User: The target is ribosomal-protein-alanine N-acetyltransferase from Maricaulaceae.

Target sequence: MSQSHPASASPVTVRRAGKCDLDTIDALEGGAFEADRFSRRSLRRLLASASASVFIAQRESQATGYALVLFREGARVARLYSIAVAAEARGTGVVTALLQAVRDAAARRGCTRLRLEVRASNARARRAYERAGFSRAGMRPHYYPDGEDAVIMERELDTGAEGQSS

Starting minibinder: MSKEKEPITLDVEFDDGTVKRYDLEVSKEILKKLLEEGDLDYGFVELLKENYGVKNEEEAIAVAVKLIDKLEKLNQ

Folding the sequences together gives this model.
Amino acid sequence: MSQSHPASASPVTVRRAGKCDLDTIDALEGGAFEADRFSRRSLRRLLASASASVFIAQRESQATGYALVLFREGARVARLYSIAVAAEARGTGVVTALLQAVRDAAARRGCTRLRLEVRASNARARRAYERAGFSRAGMRPHYYPDGEDAVIMERELDTGAEGQSS
Amino acid sequence: MSKEKEPITLDVEFDDGTVKRYDLEVSKEILKKLLEEGDLDYGFVELLKENYGVKNEEEAIAVAVKLIDKLEKLNQ
């Protein structure tokens, strides 16, 4: 019986960011991270890097989040360096959409895994990454400037076997 | 035998106004790639985090960006 209907909301779209998006990304980074944020100068250089991909999620032309992934030529691991969602857009599919774009970009570069690092004390972020399919893959002791450990988390990217069927 | 490495000193200013000096030894191959491509792959970021007193990804990217800016000035 009934499945009803679409909930309201316009769809989330994701696109690759360019230099014109620097202010938007800087604001999203600053709104999400107070202590471990990338500077505007770093973001500008990352937007120009051939080994980085930056994605913006939008709903009706309003930015709702972004993700930053770095690559290394020849490596099968992509590194997720930042993912941020505007507070009012949390729980509305933005993370899922951003991670799909990251997966697609990583697949085009031949990557099979996605890795990130997160403060060991940040249990909320670690649980959110677990719900997104990451699992603990290791630890770096005394990694952060205040001496805190980092947890390394990874997820598989099921991209190597999947092709277009005709 | 010694590798083809270039000693480079960087003074990096952080948002809190502090300046930190990094004394790097970077292979000429890596320097050429950074200069020609402006490319920040994570291999160099990891090298900085492991070898040069750099604590995390944000610091490592700031150091790498400073190096690239310096190389671009020198190549002009």

Reply: All structures and outcomes here are predicted rather than measured, so real binding may differ.

User: What does p.Asp39Ile do to the binder?

Reply: It is expected to reduce affinity sharply. In a binder loop, Asp39 hydrogen-bonds to the target's Ser49, Ser51 and Ala50 backbone. Isoleucine's side chain cannot make such bonds, which may explain why the mutant has no reliable docked position.

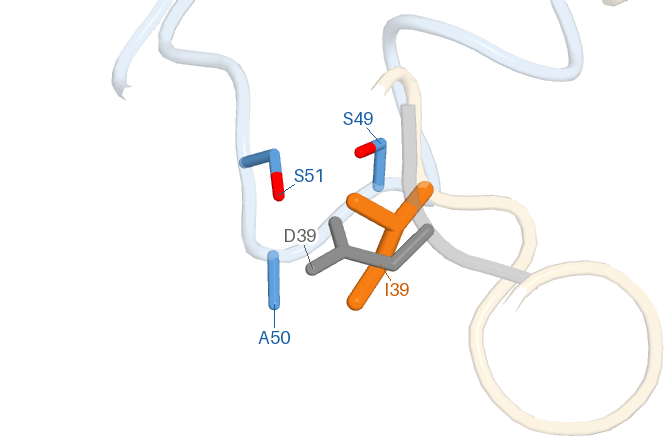
The p.Asp39Ile site, with the old side chain gray, the new one orange, and target Ser49, Ala50 and Ser51 blue. The close-ups each come from a single predicted structure, whose polar contacts are dashed; the text counts only contacts that most of the models share.

User: And p.Glu58Tyr, in helix 3?

Reply: The calculation favors it, and it becomes the running best. Like glutamate, tyrosine lies against the target's Asp36, Arg37 and Phe38, and it adds a hydrogen bond to the Asp36 backbone. Its broad ring probably covers this loop better.

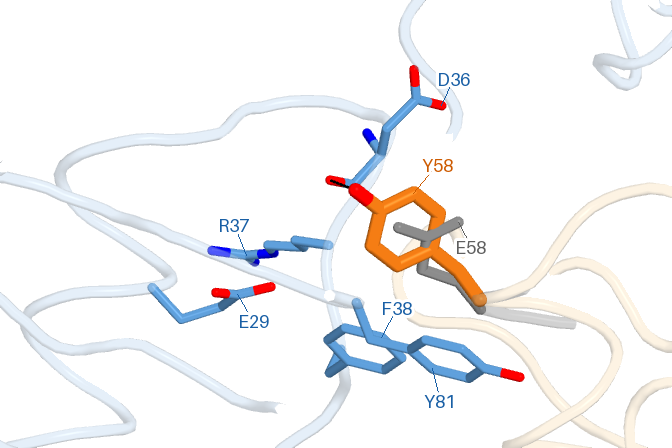
The p.Glu58Tyr substitution beside target Asp36, Arg37 and Phe38.

User: What about p.Asp39Tyr?

Reply: The predicted effect is strongly negative. No trustworthy binding arrangement emerges. Tyrosine can hydrogen-bond, but is probably too bulky to replace aspartate against the target's Ser49 to Ser51 loop.

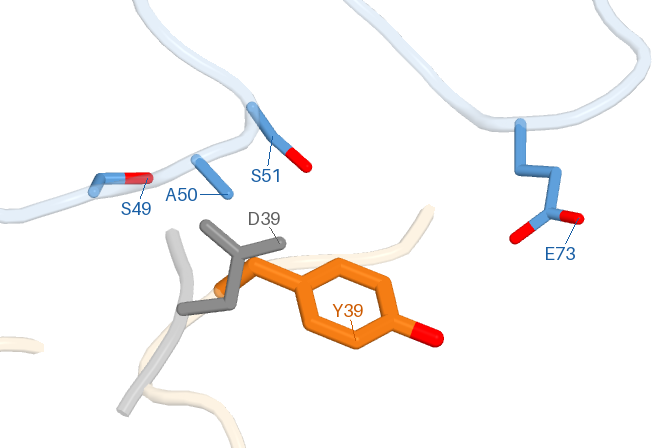
The p.Asp39Tyr mutant overlaid on the earlier pose, with target Ser49, Ala50, Ser51 and Glu73.

User: And p.Asp39Glu?

Reply: This mutant is expected to be a weaker binder. Glutamate still touches target Ala50 and bonds to Ser51, but loses the bonds to Ser49 and the loop's backbone. With charge unchanged, aspartate's shorter reach seems to matter.

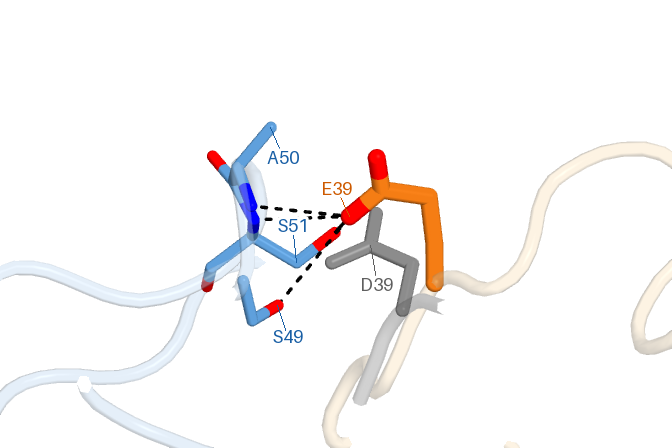
The p.Asp39Glu substitution beside target Ser49, Ala50 and Ser51.

User: How does p.Glu57Leu fare, in helix 3?

Reply: It is inferior by the score. Glutamate rests on target Tyr81, near the similarly charged Glu117. Leucine touches target Tyr143 instead, and binder Lys49 loses its hydrogen bond to that residue. These losses may outweigh any relief from repulsion.

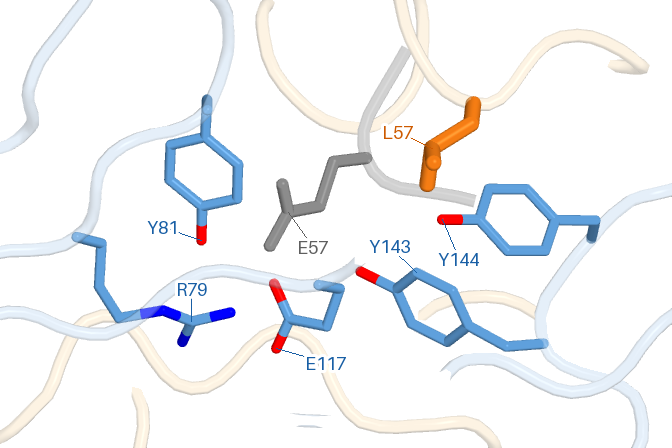
The p.Glu57Leu substitution among target Tyr81, Glu117 and Tyr143.

User: What happens with p.Tyr42Gln + p.Glu46Asp, in helix 2?

Reply: The pair is heavily disfavored by the calculation. Binder Tyr42 nestles among target Leu70, Phe71, Arg72, Val77 and Arg79, while Glu46 forms salt bridges with target Arg79 and Arg140. The mutant cannot be placed reliably, perhaps through losing the ring, shortening the acid, or both.

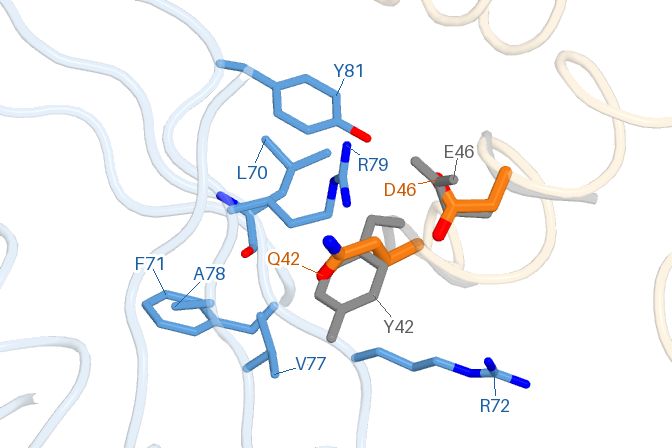
The p.Tyr42Gln + p.Glu46Asp mutant overlaid on the earlier pose, with target Leu70, Phe71, Arg72 and Arg79.

User: And p.Tyr42Met + p.Ile61Phe?

Reply: A much weaker binder is expected, with no dependable docking geometry. Methionine removes the ring at 42, while phenylalanine may crowd the spot where Ile61, in helix 3, meets target Phe38, Ser42, Leu46 and Tyr81. Neither substitution can be blamed alone.

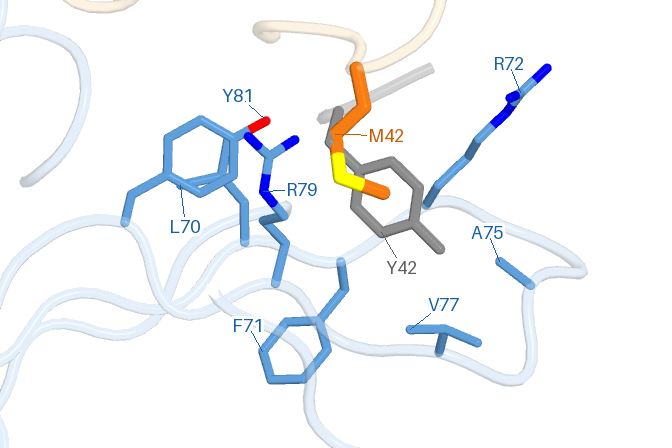
The p.Tyr42Met substitution among target Leu70, Phe71, Arg72 and Val77.

User: What about p.Val65Glu, in helix 3?

Reply: Predicted affinity falls steeply. Valine sits against target Arg41, Ser42 and Arg45, and with glutamate the complex becomes uncertain. Despite the nearby positive charges, this spot may need a compact nonpolar group.

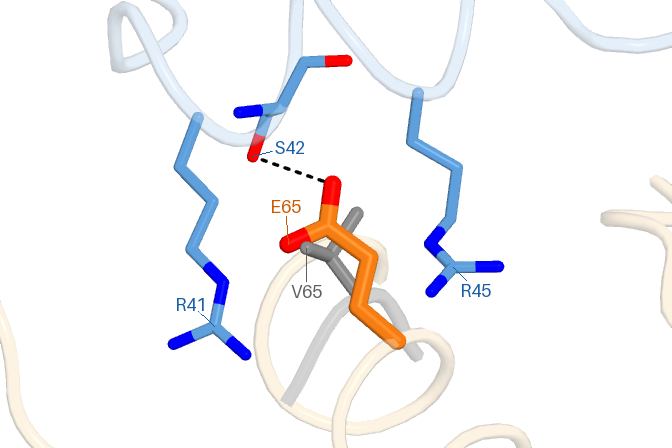
The p.Val65Glu substitution facing target Arg41, Ser42 and Arg45.

User: How about p.Gly38Asn + p.Glu57Lys?

Reply: Together they are expected to enhance affinity greatly, and both enter the running best. In the binder's loop, Gly38 only grazes target Arg45 and Ser49, whereas asparagine hydrogen-bonds to Arg45. Lys57 turns repulsion from target Glu117 into a salt bridge, touches target Phe38 and Tyr81, and bonds to the Tyr81 backbone. Its own backbone bonds to target Tyr143, which loses its bond to binder Lys49. The charge reversal plausibly helps, but the pair shares the credit.

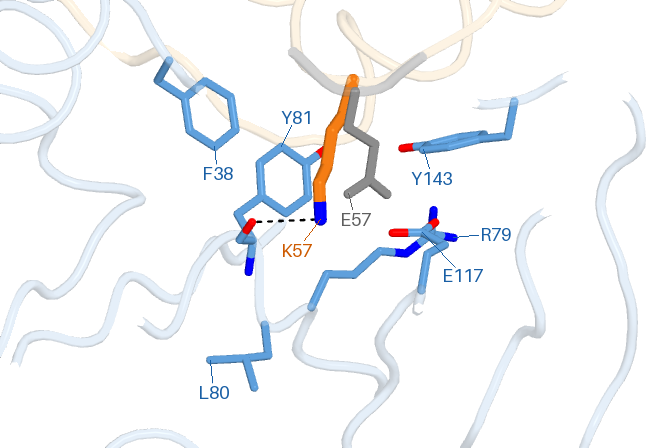
The p.Glu57Lys substitution among target Phe38, Tyr81, Glu117 and Tyr143.

User: And p.Lys49Ile, in helix 2?

Reply: It is far superior by the score and is carried forward. Lysine lies near the positive target residues Arg79 and Arg140, while isoleucine merely brushes Arg140, so relief from repulsion is a likely reason. Elsewhere, binder Asn38 trades its bond to target Arg45 for a backbone bond to Ala50, and binder Val45 gains contact with target Tyr81.

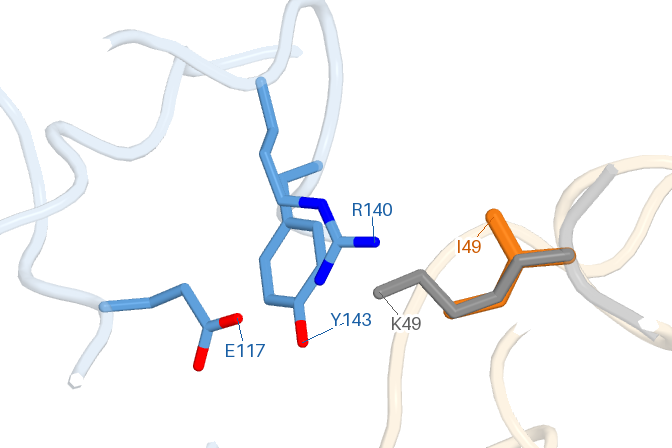
The p.Lys49Ile substitution near target Glu117, Arg140 and Tyr143.

User: What does p.Tyr58Gln do?

Reply: Its predicted effect is negative. Glutamine keeps contact with target Asp36, Arg37 and Phe38 and even bonds to the Asp36 backbone, which tyrosine no longer does in the running best. That suggests the ring matters more than the bond, though binder Asn38 also loses its bonds to target Ala48 and Ala50.

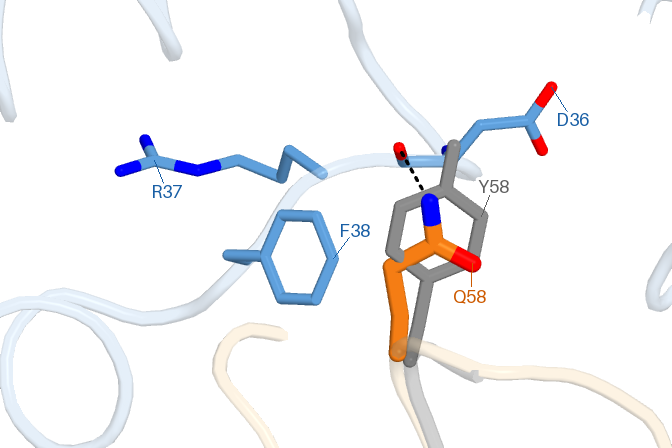
The p.Tyr58Gln substitution beside target Asp36, Arg37 and Phe38.

User: And p.Lys57Met?

Reply: It is expected to reduce affinity. Methionine preserves the packing against target Phe38 and Tyr81, but gives up the salt bridge to Glu117 and the bond to the Tyr81 backbone. Lysine's charged tip therefore appears to contribute.

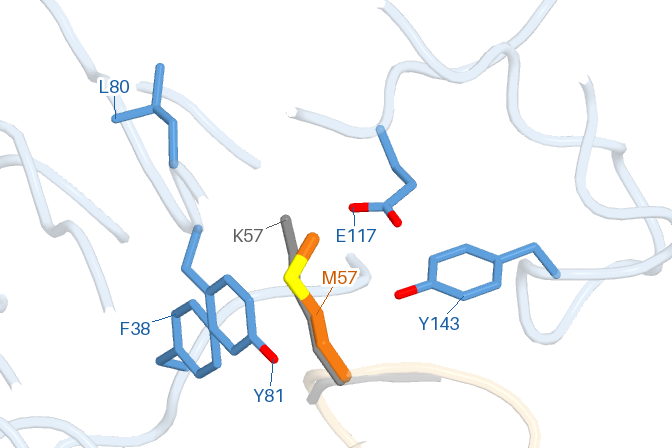
The p.Lys57Met substitution among target Phe38, Tyr81 and Glu117.

User: What about p.Leu40Thr, in the loop?

Reply: The calculation strongly disfavors it. The backbone of binder Leu40 hydrogen-bonds to target Ser49, whereas threonine hardly reaches the target. Binder Asn38 also exchanges its bonds to target Ala48 and Ala50 for one to Arg45. Threonine branches close to the backbone and may reshape the loop.

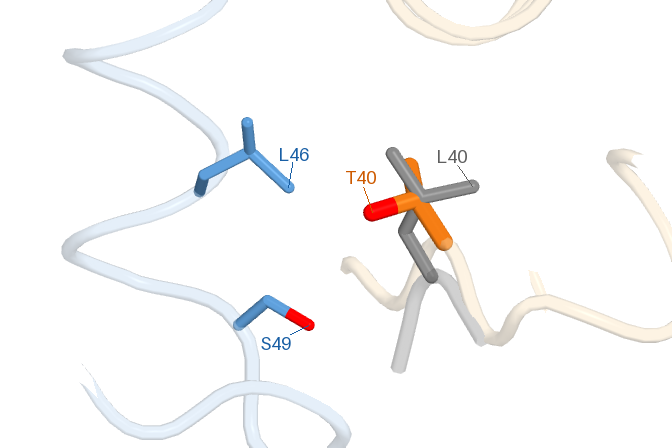
The p.Leu40Thr substitution near target Leu46 and Ser49.

User: And p.Glu37Met, in helix 1?

Reply: This mutant is far inferior by the score. Glutamate only skims target Ala50, and methionine Ser51, so direct contacts do not explain it. The effect may be indirect, since neighboring binder Asn38 loses its bonds to target Ala48 and Ala50.

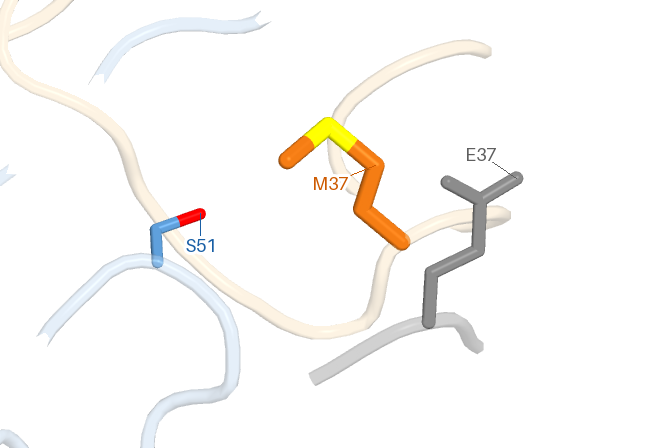
The p.Glu37Met substitution near target Ser51.

User: How does p.Tyr42Trp fare?

Reply: Predicted affinity is about the same, so tyrosine stays. Tryptophan keeps the hydrogen bonds to the backbone of target Phe71 and Val77 and most of the packing, leaning on Ala75 in place of Val77. Either aromatic ring seems to suit this site.

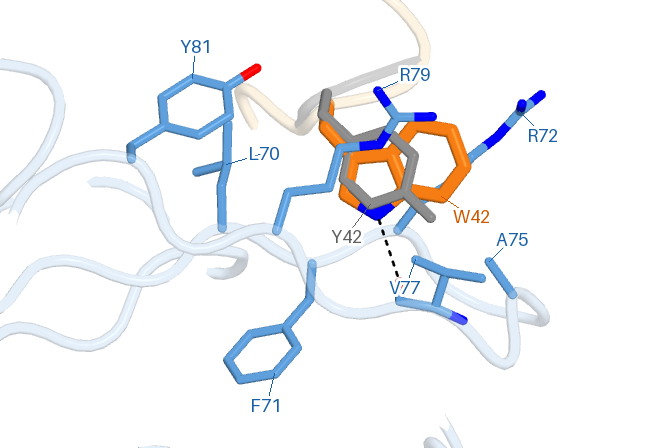
The p.Tyr42Trp substitution among target Phe71, Arg72, Ala75 and Val77.

User: What about p.Val45Leu, in helix 2?

Reply: A weaker binder is expected. Both side chains touch target Tyr81, but binder Glu46 stops packing against target Arg79, and binder Asn38 shifts a bond from target Ala50 to Arg45. The larger leucine may nudge the interface out of place.

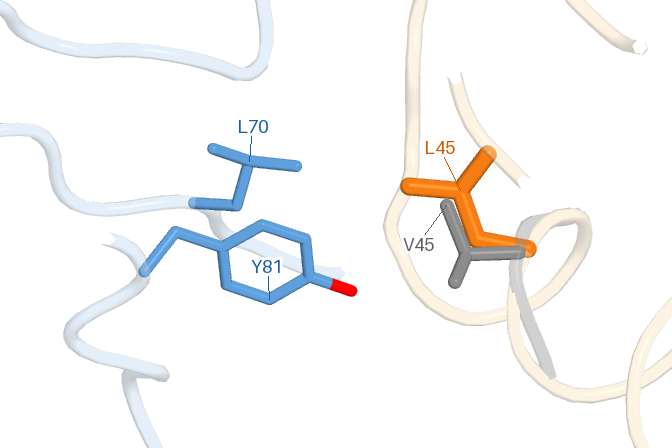
The p.Val45Leu substitution beside target Leu70 and Tyr81.

User: And p.Glu72Ala, in helix 3?

Reply: The predicted effect is roughly neutral, and the running best stands. Alanine loses the salt bridge to target Arg45 and makes no lasting contact. That bridge seems dispensable, perhaps because binder Asp69 also pairs with Arg45.

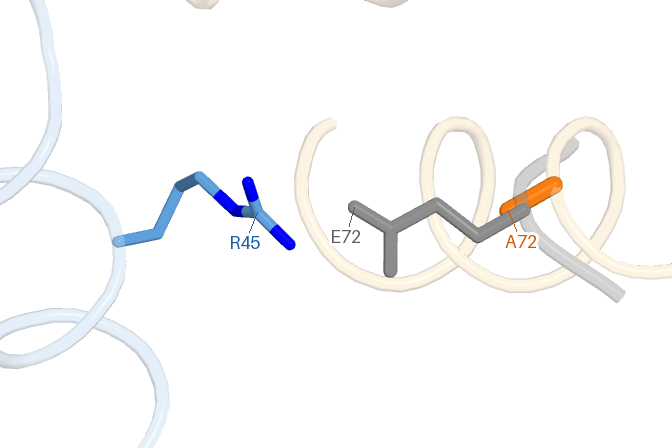
The p.Glu72Ala substitution near target Arg45.

User: What does p.Lys55Arg do, in the loop before helix 3?

Reply: The calculation has no clear preference, so lysine stays. Both residues only skirt target His142 and Tyr143, with arginine also brushing Pro145. Keeping the same charge at the interface's edge probably changes little.

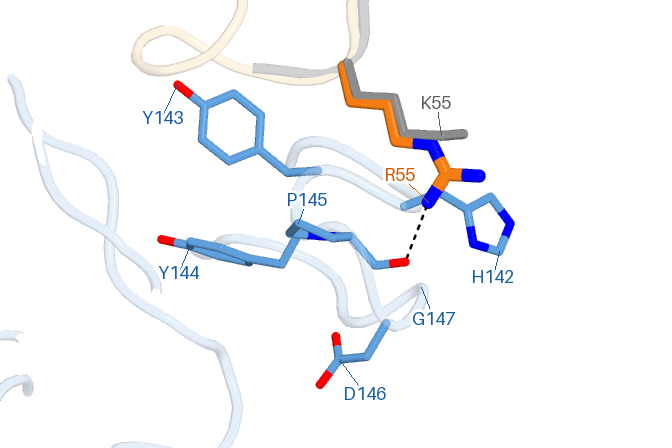
The p.Lys55Arg substitution near target His142, Tyr143 and Pro145.

User: Which design is best overall?

Reply: The one carrying p.Gly38Asn + p.Lys49Ile + p.Glu57Lys + p.Glu58Tyr, which is expected to be a much stronger binder than the start.

Its sequence: MSKEKEPITLDVEFDDGTVKRYDLEVSKEILKKLLEENDLDYGFVELLIENYGVKNKYEAIAVAVKLIDKLEKLNQ

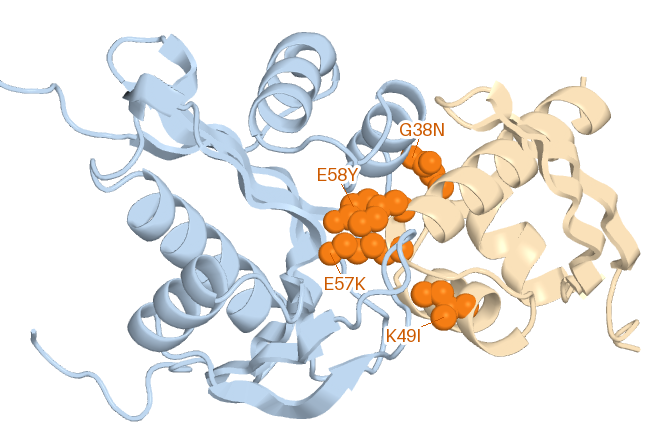
The whole final complex, with the target pale blue, the binder pale orange, and side chains that differ from the start as orange spheres.

User: What does this target want from a binder?

Reply: The predictions favor a binder loop that hydrogen-bonds along target Ala48 to Ser51, using Asn38, a short aspartate at 39 and the backbone of Leu40. They favor aromatic rings at binder position 42, against target Leu70, Phe71 and Arg72, and at 58, against target Asp36 to Phe38. Compact nonpolar side chains at binder positions 45, 61 and 65 complete the packing, although 61 is varied only in a pair.

For charge, they favor lysine at 57 facing target Glu117, and uncharged isoleucine at 49 near the target's Arg79 and Arg140, which pair with binder Glu46. Binder positions 55 and 72 appear more tolerant. The predictions argue against replacing Asp39, enlarging Val45, or placing an acid at 65 or a positive charge at 49. They also disfavor methionine at 37 and threonine at 40, where side chains with little direct contact may still shape the binding loop.